Interviewer: The target is a DUF6593 domain-containing protein from Coprinopsis, possibly just one domain of it: MADSSNSNLRYLILTPDNPCNTTITDQETGEKVYTVKTEHPDHSYTKVTRVSDGELIASWQWREIRSDLLTLGKAPPVSSSGWLRKSKIPFVHSVYFDDDQKREYTWKGNAPGETLELYTKGKKNPIAQFKKQFRYTDRKQTPPQEVNIPAKLTLDPRAFEIQDLVVISFLLLEKERRIRDASASLMADSLAVPDFNGDYGSGRQPRK

The starting binder is a nanobody, numbered sequentially along the chain rather than by an antibody scheme: EVQLVESGGGLVQAGGSLRLSCVASGIIIEEDVIAWYRQPPGNERDWVATIVDEEIFYADSVKGRFTVSRDNAKNTLYLQMNSLEPEDTATYYCWDSDDNIWGQGTLVTVSS

In silico complex, binder last:
Amino acid sequence: MADSSNSNLRYLILTPDNPCNTTITDQETGEKVYTVKTEHPDHSYTKVTRVSDGELIASWQWREIRSDLLTLGKAPPVSSSGWLRKSKIPFVHSVYFDDDQKREYTWKGNAPGETLELYTKGKKNPIAQFKKQFRYTDRKQTPPQEVNIPAKLTLDPRAFEIQDLVVISFLLLEKERRIRDASASLMADSLAVPDFNGDYGSGRQPRK
Amino acid sequence: EVQLVESGGGLVQAGGSLRLSCVASGIIIEEDVIAWYRQPPGNERDWVATIVDEEIFYADSVKGRFTVSRDNAKNTLYLQMNSLEPEDTATYYCWDSDDNIWGQGTLVTVSS
């Protein structure tokens, strides 16, 4: 991914840093671009709405055992794993998807401790990159100030061309990563400190 | 080790009917999102129908003529095709979207 000195980049800010419930804003203009809302009538459903025209560009029903039930636009529902395809090569954690023109894209960095980066054929550098929110104390201030760097998805011009699909694929994949990582953390930290919230991914589908 | 095997294709006159079968192994077909697709000669694969739990979705071009059903005891998905038209000529595939597995396809030819 080109650094911040590349004036052609777009920065999409997630507020809050929650791929299941957030408002995504263009950093440069301050305008809302997408709303992401998870609703719970009888199952957890995540809905992604494009703000410019109010269109529901994707939705997915959370499922416990199988991948989520994904609807892209007006397309028929599919399992999200049928669109976001995981590599079958051992130790390769790449996730692939196609755009409407059958061009393939690859998310890398799905492994624990890595950052999600999107690639396309013919480009060495990622066309999109996600960075989670983080906080630090600026001790050069008196008194010291807490600084919050918001969660940000950075897109180059190639990613702009398919921005909706980049955002949808990112949200699905990041949800999956956080649920997976949270479960691993709970198992690893069981003796240290109970960080229990009974509403852990309350969007999980009930067992049948 | 998921496998899908389609059958039931053949030559049929316009206005006729065929029933296609998709027999699954390595999965419980009731639990997965399964779809029928078709590929007309020389063309891209087109969506036909999808079954999710108890709901069935159809492409506009086949609504009212095609019906999907499932026999869970036989782990089999069916596509009943009625009022066939020459434009329905294609190789028909079933697809397990959860495992991203396609069957080998079964050819349907509709003559005028």

How does it sit?

Designer: Every structure here is predicted, and every effect on binding is a computed judgment, not a measurement. The nanobody covers the target's Pro76–Ser79 loop and nearby strand residue Leu69 with Val33, Trp47, Val52, Phe57 and Trp95. In CDR3, Ser97 and Asp98 hydrogen-bond to the target's Ser79 and helical Ser81. The binder's Asp98 forms a salt bridge with target Arg63, while Asp32 and Asp99 pair with target Arg66.

Interviewer: What happens with Glu55→Lys/Phe57→Tyr/Asp99→Ala?

Designer: Predicted affinity is essentially unchanged, so the starting design remains the incumbent, the best so far. In CDR2, position 55 makes no lasting contact with either charge, and tyrosine rests against the target's Pro77 as phenylalanine does. Ala99 gives up the salt bridge to target Arg66, but the binder's Glu31 gains a backbone hydrogen bond to that arginine, which may compensate.

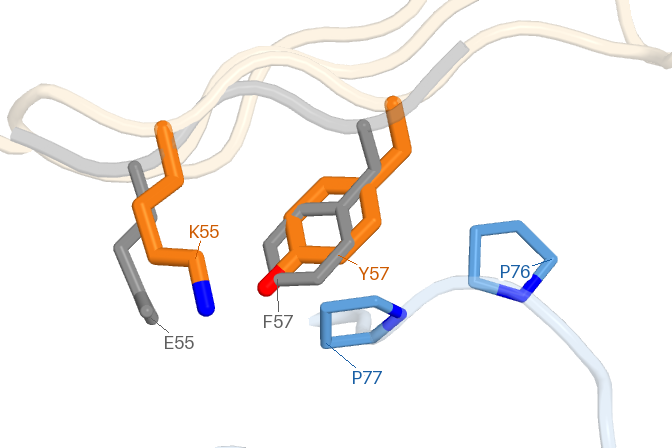
Phe57→Tyr and Glu55→Lys with target Pro76 and Pro77, showing old side chains in gray, new ones in orange and target residues in blue. Here and below, any dashes link polar atoms that lie close in one sampled model; the text follows the consensus of the predictions, so the two can differ.

Interviewer: And Ser97→Gly/Asp98→Pro/Asn100→His, all in CDR3?

Designer: This mutant is expected to be a weaker binder, and it has no reliable pose. Glycine removes the hydroxyl that bonds to the backbone of target Ser79. Proline removes both a charge and a backbone hydrogen-bond donor, and Asn100's contact with target Arg85 is also at stake. Any of these could contribute.

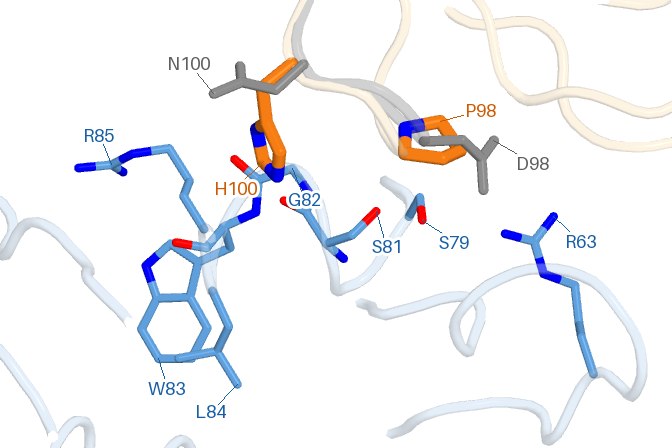
Asp98→Pro and Asn100→His, overlaid on the incumbent's pose near target Arg63, Ser79, Ser81 and Arg85.

Interviewer: What about Val52→Phe/Phe57→Tyr/Asp99→Ala?

Designer: Predicted affinity falls, and the placement becomes uncertain. The last two replacements are tolerated in the first mutant, so suspicion lands on Phe52 in CDR2. Valine there already touches the target's Leu69, and an aromatic ring probably needs more room than is available.

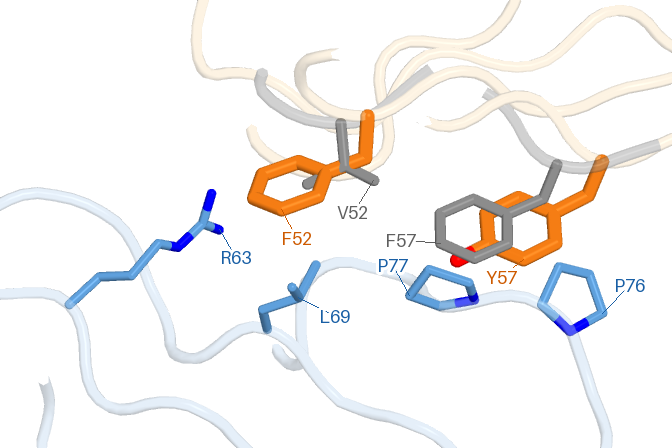
Val52→Phe and Phe57→Tyr with target Arg63, Leu69, Pro76 and Pro77.

Interviewer: How does Asp32→His/Ser97→Arg/Asp98→Leu fare?

Designer: It is expected to bind more weakly, with no dependable pose. It removes the acids in CDR1 and CDR3 that pair with the target's Arg66 and Arg63. It also puts a long, positive side chain where a small serine meets the target's backbone. Lost charge pairing and crowding are both plausible causes.

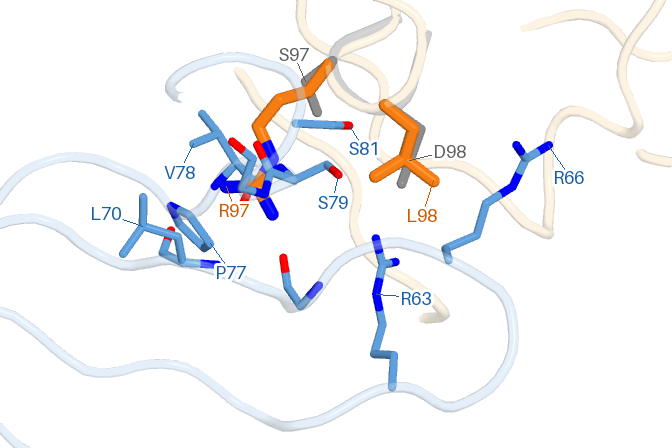
Asp98→Leu and Ser97→Arg, overlaid on the incumbent's pose near target Arg63, Arg66, Val78 and Ser79.

Interviewer: What does Val52→Ala/Phe57→Trp/Asp98→Asn do?

Designer: Predicted affinity rises, and this becomes the incumbent. Ala52 still touches the target's Leu69, while the larger Trp57 now spans both Leu69 and Pro77, so shrinking one side chain may make room for the other. Asn98 keeps the hydrogen bonds to target Ser79 and Ser81 but loses the salt bridge to Arg63, which the binder's Asp53 takes over. The binder's Ser97 also settles against target Val78. No replacement can be credited alone.

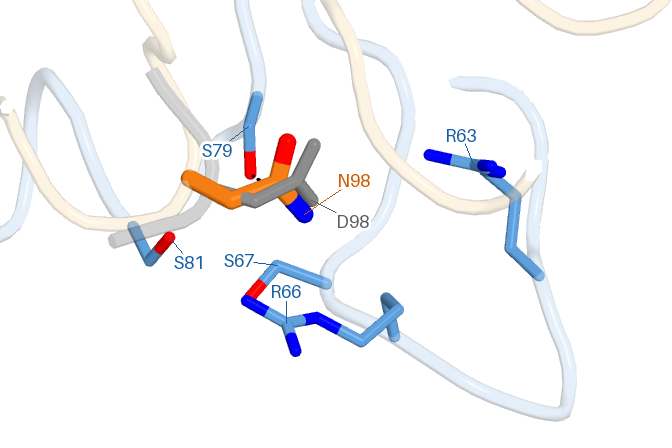
Asp98→Asn with target Arg63, Arg66, Ser79 and Ser81.

Interviewer: Starting from there, what about Glu54→Asp/Glu55→Gln in CDR2?

Designer: This is expected to be a stronger binder, and both replacements carry forward. Neither glutamate holds a lasting contact, nor does Asp54. Gln55, however, hydrogen-bonds to Gln61 on a target strand. An amide can both donate and accept hydrogen bonds, which suits another glutamine, so that contact is the likeliest explanation.

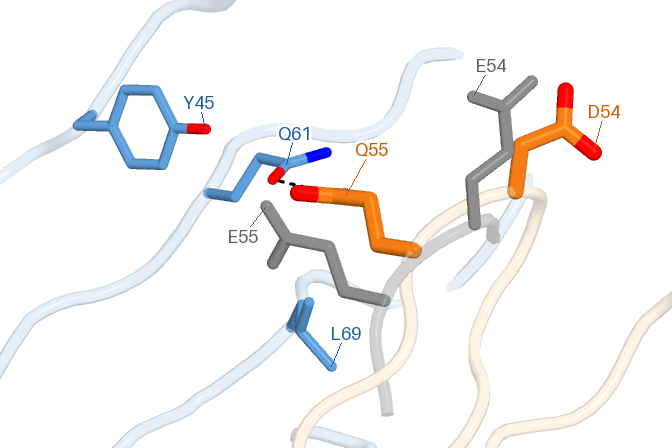
Glu55→Gln and Glu54→Asp with target Tyr45, Gln61 and Leu69.

Interviewer: And Val33→Thr/Ser97→Ile?

Designer: Predicted affinity falls sharply, and no convincing pose remains. Val33 in CDR1 nestles against the target's Leu69, Val78 and Ser79, and threonine brings a hydroxyl into that largely nonpolar spot. Isoleucine makes the opposite trade, putting hydrocarbon where serine bonds to the target's backbone. Both look like chemical mismatches.

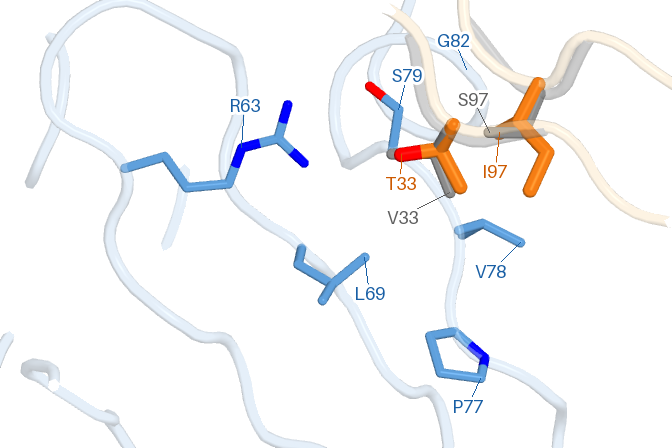
Ser97→Ile and Val33→Thr, overlaid on the incumbent's pose near target Leu69, Val78 and Ser79.

Interviewer: What comes of Ala52→Glu/Gln55→Met/Ser97→Leu?

Designer: A much weaker binder is expected, with its position on the target unresolved. Glutamate brings a charge next to the target's nonpolar Leu69. Methionine is a poor substitute for the amide that bonds to target Gln61, and leucine has no hydroxyl for target Ser79. Their effects cannot be separated.

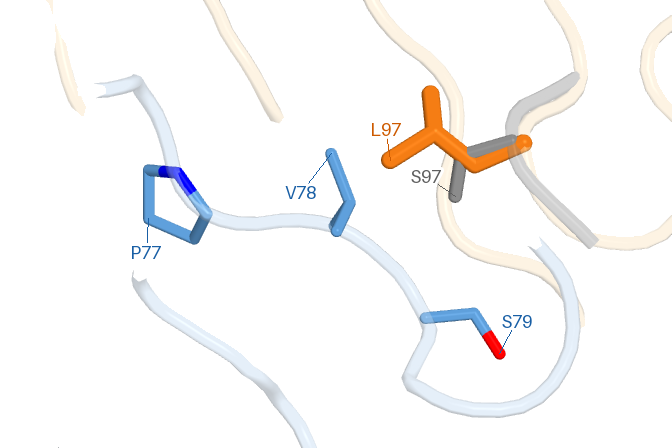
Ser97→Leu, overlaid on the incumbent's pose near target Pro77, Val78 and Ser79.

Interviewer: How about Glu31→Tyr/Trp57→Phe/Asn98→Lys?

Designer: Predicted affinity holds about level, and the incumbent stays. Tyr31 in CDR1 still leans on the target's Arg66 and keeps a backbone hydrogen bond to Arg63, though not the one to Arg66. Phe57 reaches both Leu69 and Pro77 on the target, so tryptophan seems dispensable. Lys98 only grazes target Ser79, suggesting that asparagine's hydrogen bond there is not essential.

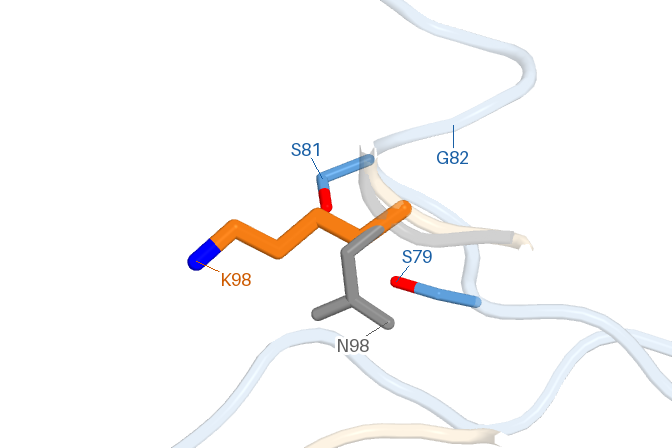
Asn98→Lys with target Ser79, Ser81 and Gly82.

Interviewer: What if the replacements are Ser97→Leu/Asn98→Leu?

Designer: Predicted affinity drops steeply, and the model finds no trustworthy pose. Both original side chains hydrogen-bond to the target's Ser79, which leucine's cannot do. Since the previous mutant tolerates losing asparagine's bond, Ser97 is the likelier source of trouble.

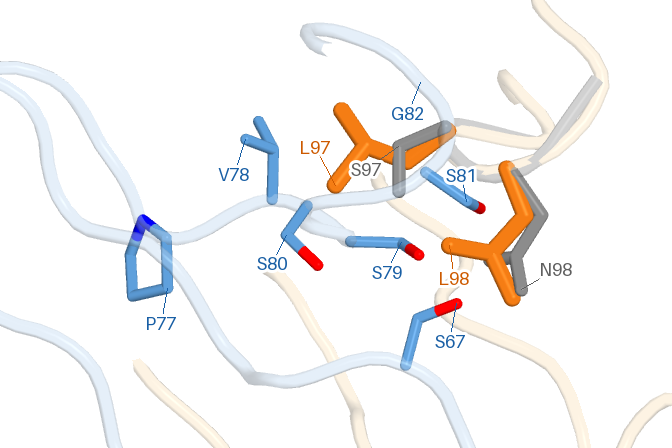
Asn98→Leu and Ser97→Leu, overlaid on the incumbent's pose near target Val78, Ser79 and Ser81.

Interviewer: And Glu31→Trp/Val33→Leu/Asp53→Tyr?

Designer: This mutant is expected to be a far weaker binder and has no settled placement. All three side chains grow. Tyrosine removes Asp53's salt bridges to the target's Arg63 and Arg66, and leucine may fit poorly in valine's space beside target Leu69 and Val78. Position 31 already accepts one aromatic ring, so I suspect the other two more.

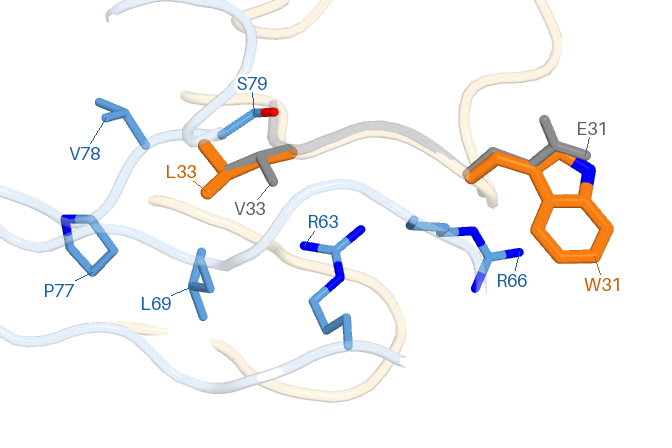
Glu31→Trp and Val33→Leu, overlaid on the incumbent's pose near target Arg63, Arg66, Leu69 and Val78.

Interviewer: What is the call on Ile28→Leu/Asp32→His/Ile56→Thr?

Designer: Predicted affinity rises markedly, making this the new incumbent. None of these CDR1 and CDR2 positions holds a lasting target contact before or after, as Asp32 no longer has its original salt bridge in the preceding incumbent. The binder's Glu31 even loses its backbone hydrogen bond to target Arg63. The contacts do not explain the gain, though an effect on loop shape is possible.

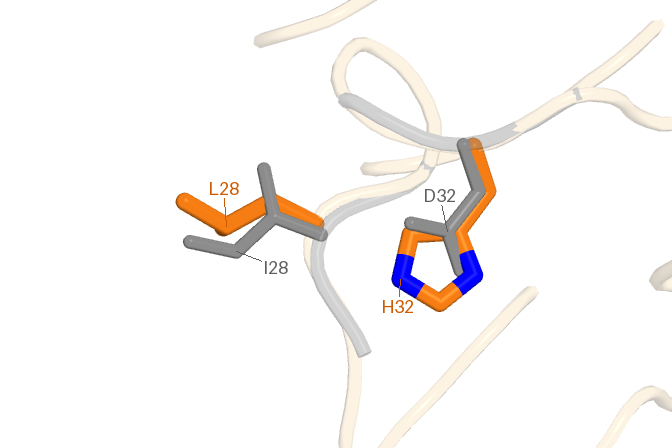
Asp32→His and Ile28→Leu, with no target residue close enough to be drawn.

Interviewer: On that background, what about Ala52→Pro/Trp57→Tyr/Ser97→Thr?

Designer: It is expected to bind much more weakly, without a credible pose. Proline may distort CDR2 where it meets the target's Leu69. Threonine keeps a hydroxyl, but its extra methyl could crowd target Val78 and Ser79. Tyr57 is less suspect, being tolerated in the first mutant.

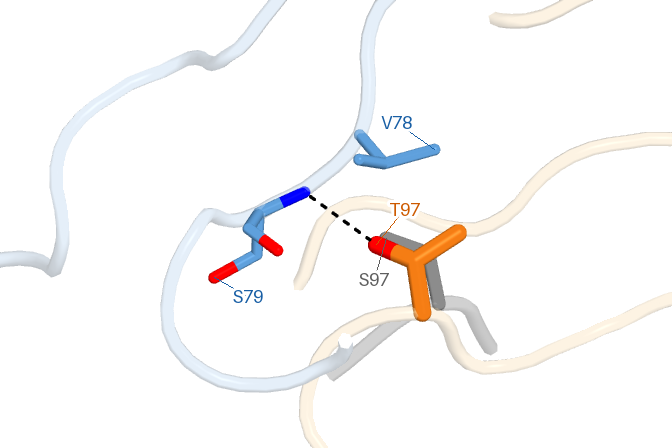
Ser97→Thr with target Val78 and Ser79.

Interviewer: How does Val33→Ile/Asp53→Gly/Asn98→Asp compare?

Designer: Predicted affinity falls. Ile33 keeps valine's contacts and also reaches the target's Arg63, whose salt bridge passes from the binder's Asp53 back to Asp98. But the pose shifts: Gln55 loses its hydrogen bond to target Gln61, and Ser97 comes away from target Val78. New contacts elsewhere, including a hydrogen bond from the binder's Thr50 to the backbone of target Pro77, apparently do not make up for that.

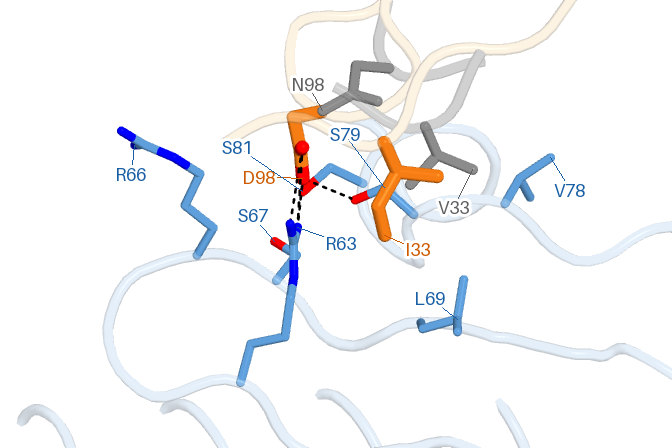
Val33→Ile and Asn98→Asp with target Arg63, Arg66, Leu69, Val78 and Ser79.

Interviewer: And Ser97→Gly/Asn98→Ser?

Designer: A far weaker binder is expected, and its pose is unreliable. Glycine cannot crowd anything, so bulk alone would not explain the trouble at position 97. It does lose the hydroxyl that bonds to target Ser79, and it may loosen CDR3. The shorter Ser98 could contribute too.

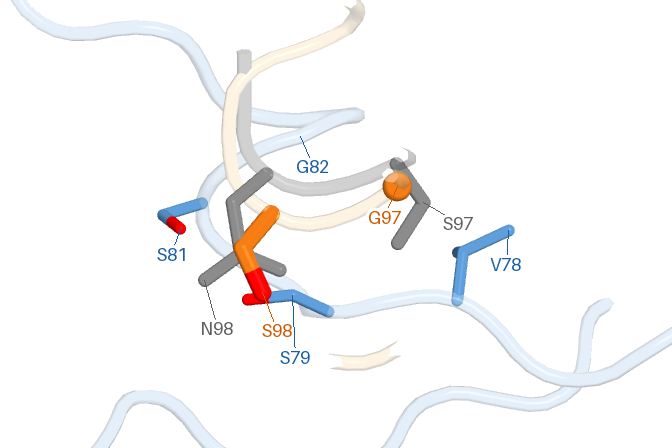
Asn98→Ser and Ser97→Gly with target Val78, Ser79, Ser81 and Gly82.

Interviewer: What happens with Glu31→Val/Thr50→Ile?

Designer: Predicted affinity falls a long way. Val31 still rests against the target's Arg66, though without a complementary charge. In CDR2, Thr50 only brushes target Pro76 and Pro77, whereas isoleucine presses against both. More contact is evidently no guarantee of a better prediction. Crowding is possible, but the contacts give no clear explanation.

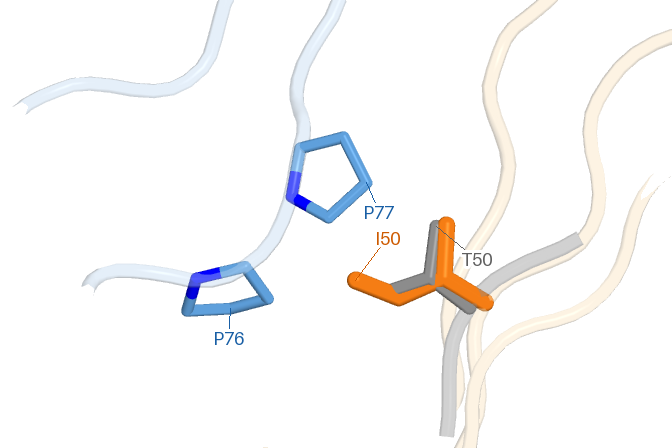
Thr50→Ile with target Pro76 and Pro77.

Interviewer: And Glu31→Gln/Ser97→Asp?

Designer: Predicted affinity is much lower, and the binder has no well-defined placement. Glutamine is a mild change beside the target's Arg66. Aspartate seems more disruptive, putting a charge against target Val78 and replacing a hydroxyl with a group that normally cannot donate a hydrogen bond.

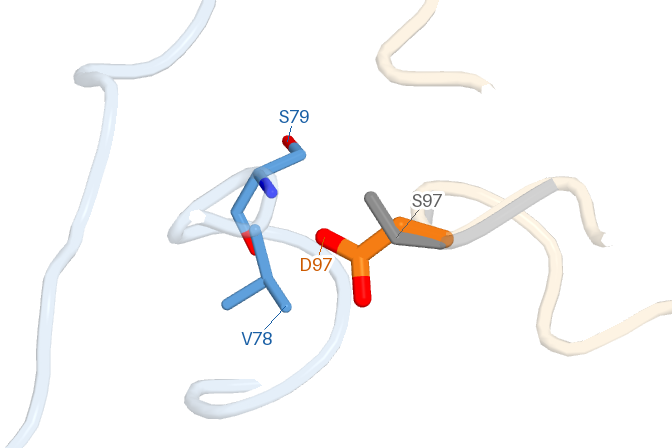
Ser97→Asp, overlaid on the incumbent's pose near target Val78 and Ser79.

Interviewer: Which design comes out best overall?

Designer: The one carrying Ile28→Leu/Asp32→His/Val52→Ala/Glu54→Asp/Glu55→Gln/Ile56→Thr/Phe57→Trp/Asp98→Asn. It is expected to be a much stronger binder than the starting design, and its interface is predicted with confidence.

Its sequence is: EVQLVESGGGLVQAGGSLRLSCVASGILIEEHVIAWYRQPPGNERDWVATIADDQTWYADSVKGRFTVSRDNAKNTLYLQMNSLEPEDTATYYCWDSNDNIWGQGTLVTVSS

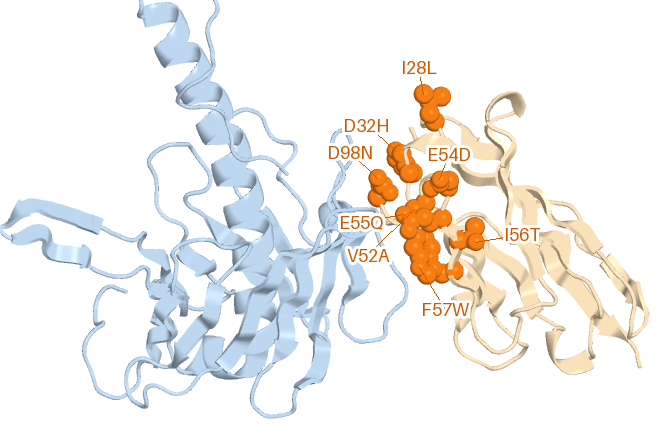
The whole final complex, with the target in pale blue, the binder in pale orange and side chains that differ from the start as orange spheres.

Interviewer: So what does this target want from a binder?

Designer: The predictions favor a close nonpolar fit over the target's Leu69 and Pro76–Val78. The binder supplies it with Val33, Trp47 and Trp95, a small residue at 52 and an aromatic ring at 57. Around that, they favor binder Asp53 facing target Arg63 and Gln55 facing target Gln61. The binder's Glu31 lies against target Arg66 and Asn98 bonds to target Ser79, though both positions allow some variation.

Above all, they favor keeping the binder's Ser97, small enough to sit against target Val78 and able to bond to the backbone of Ser79. Every mutant that replaces it loses its pose, although none changes it alone. They also lean against bulk, charge or proline at binder position 52, replacing Val33 or Asp53, and enlarging Thr50, each judged only alongside other replacements. Finally, they favor keeping Leu28, His32 and Thr56 together, a reminder that residues with no lasting target contact can still matter.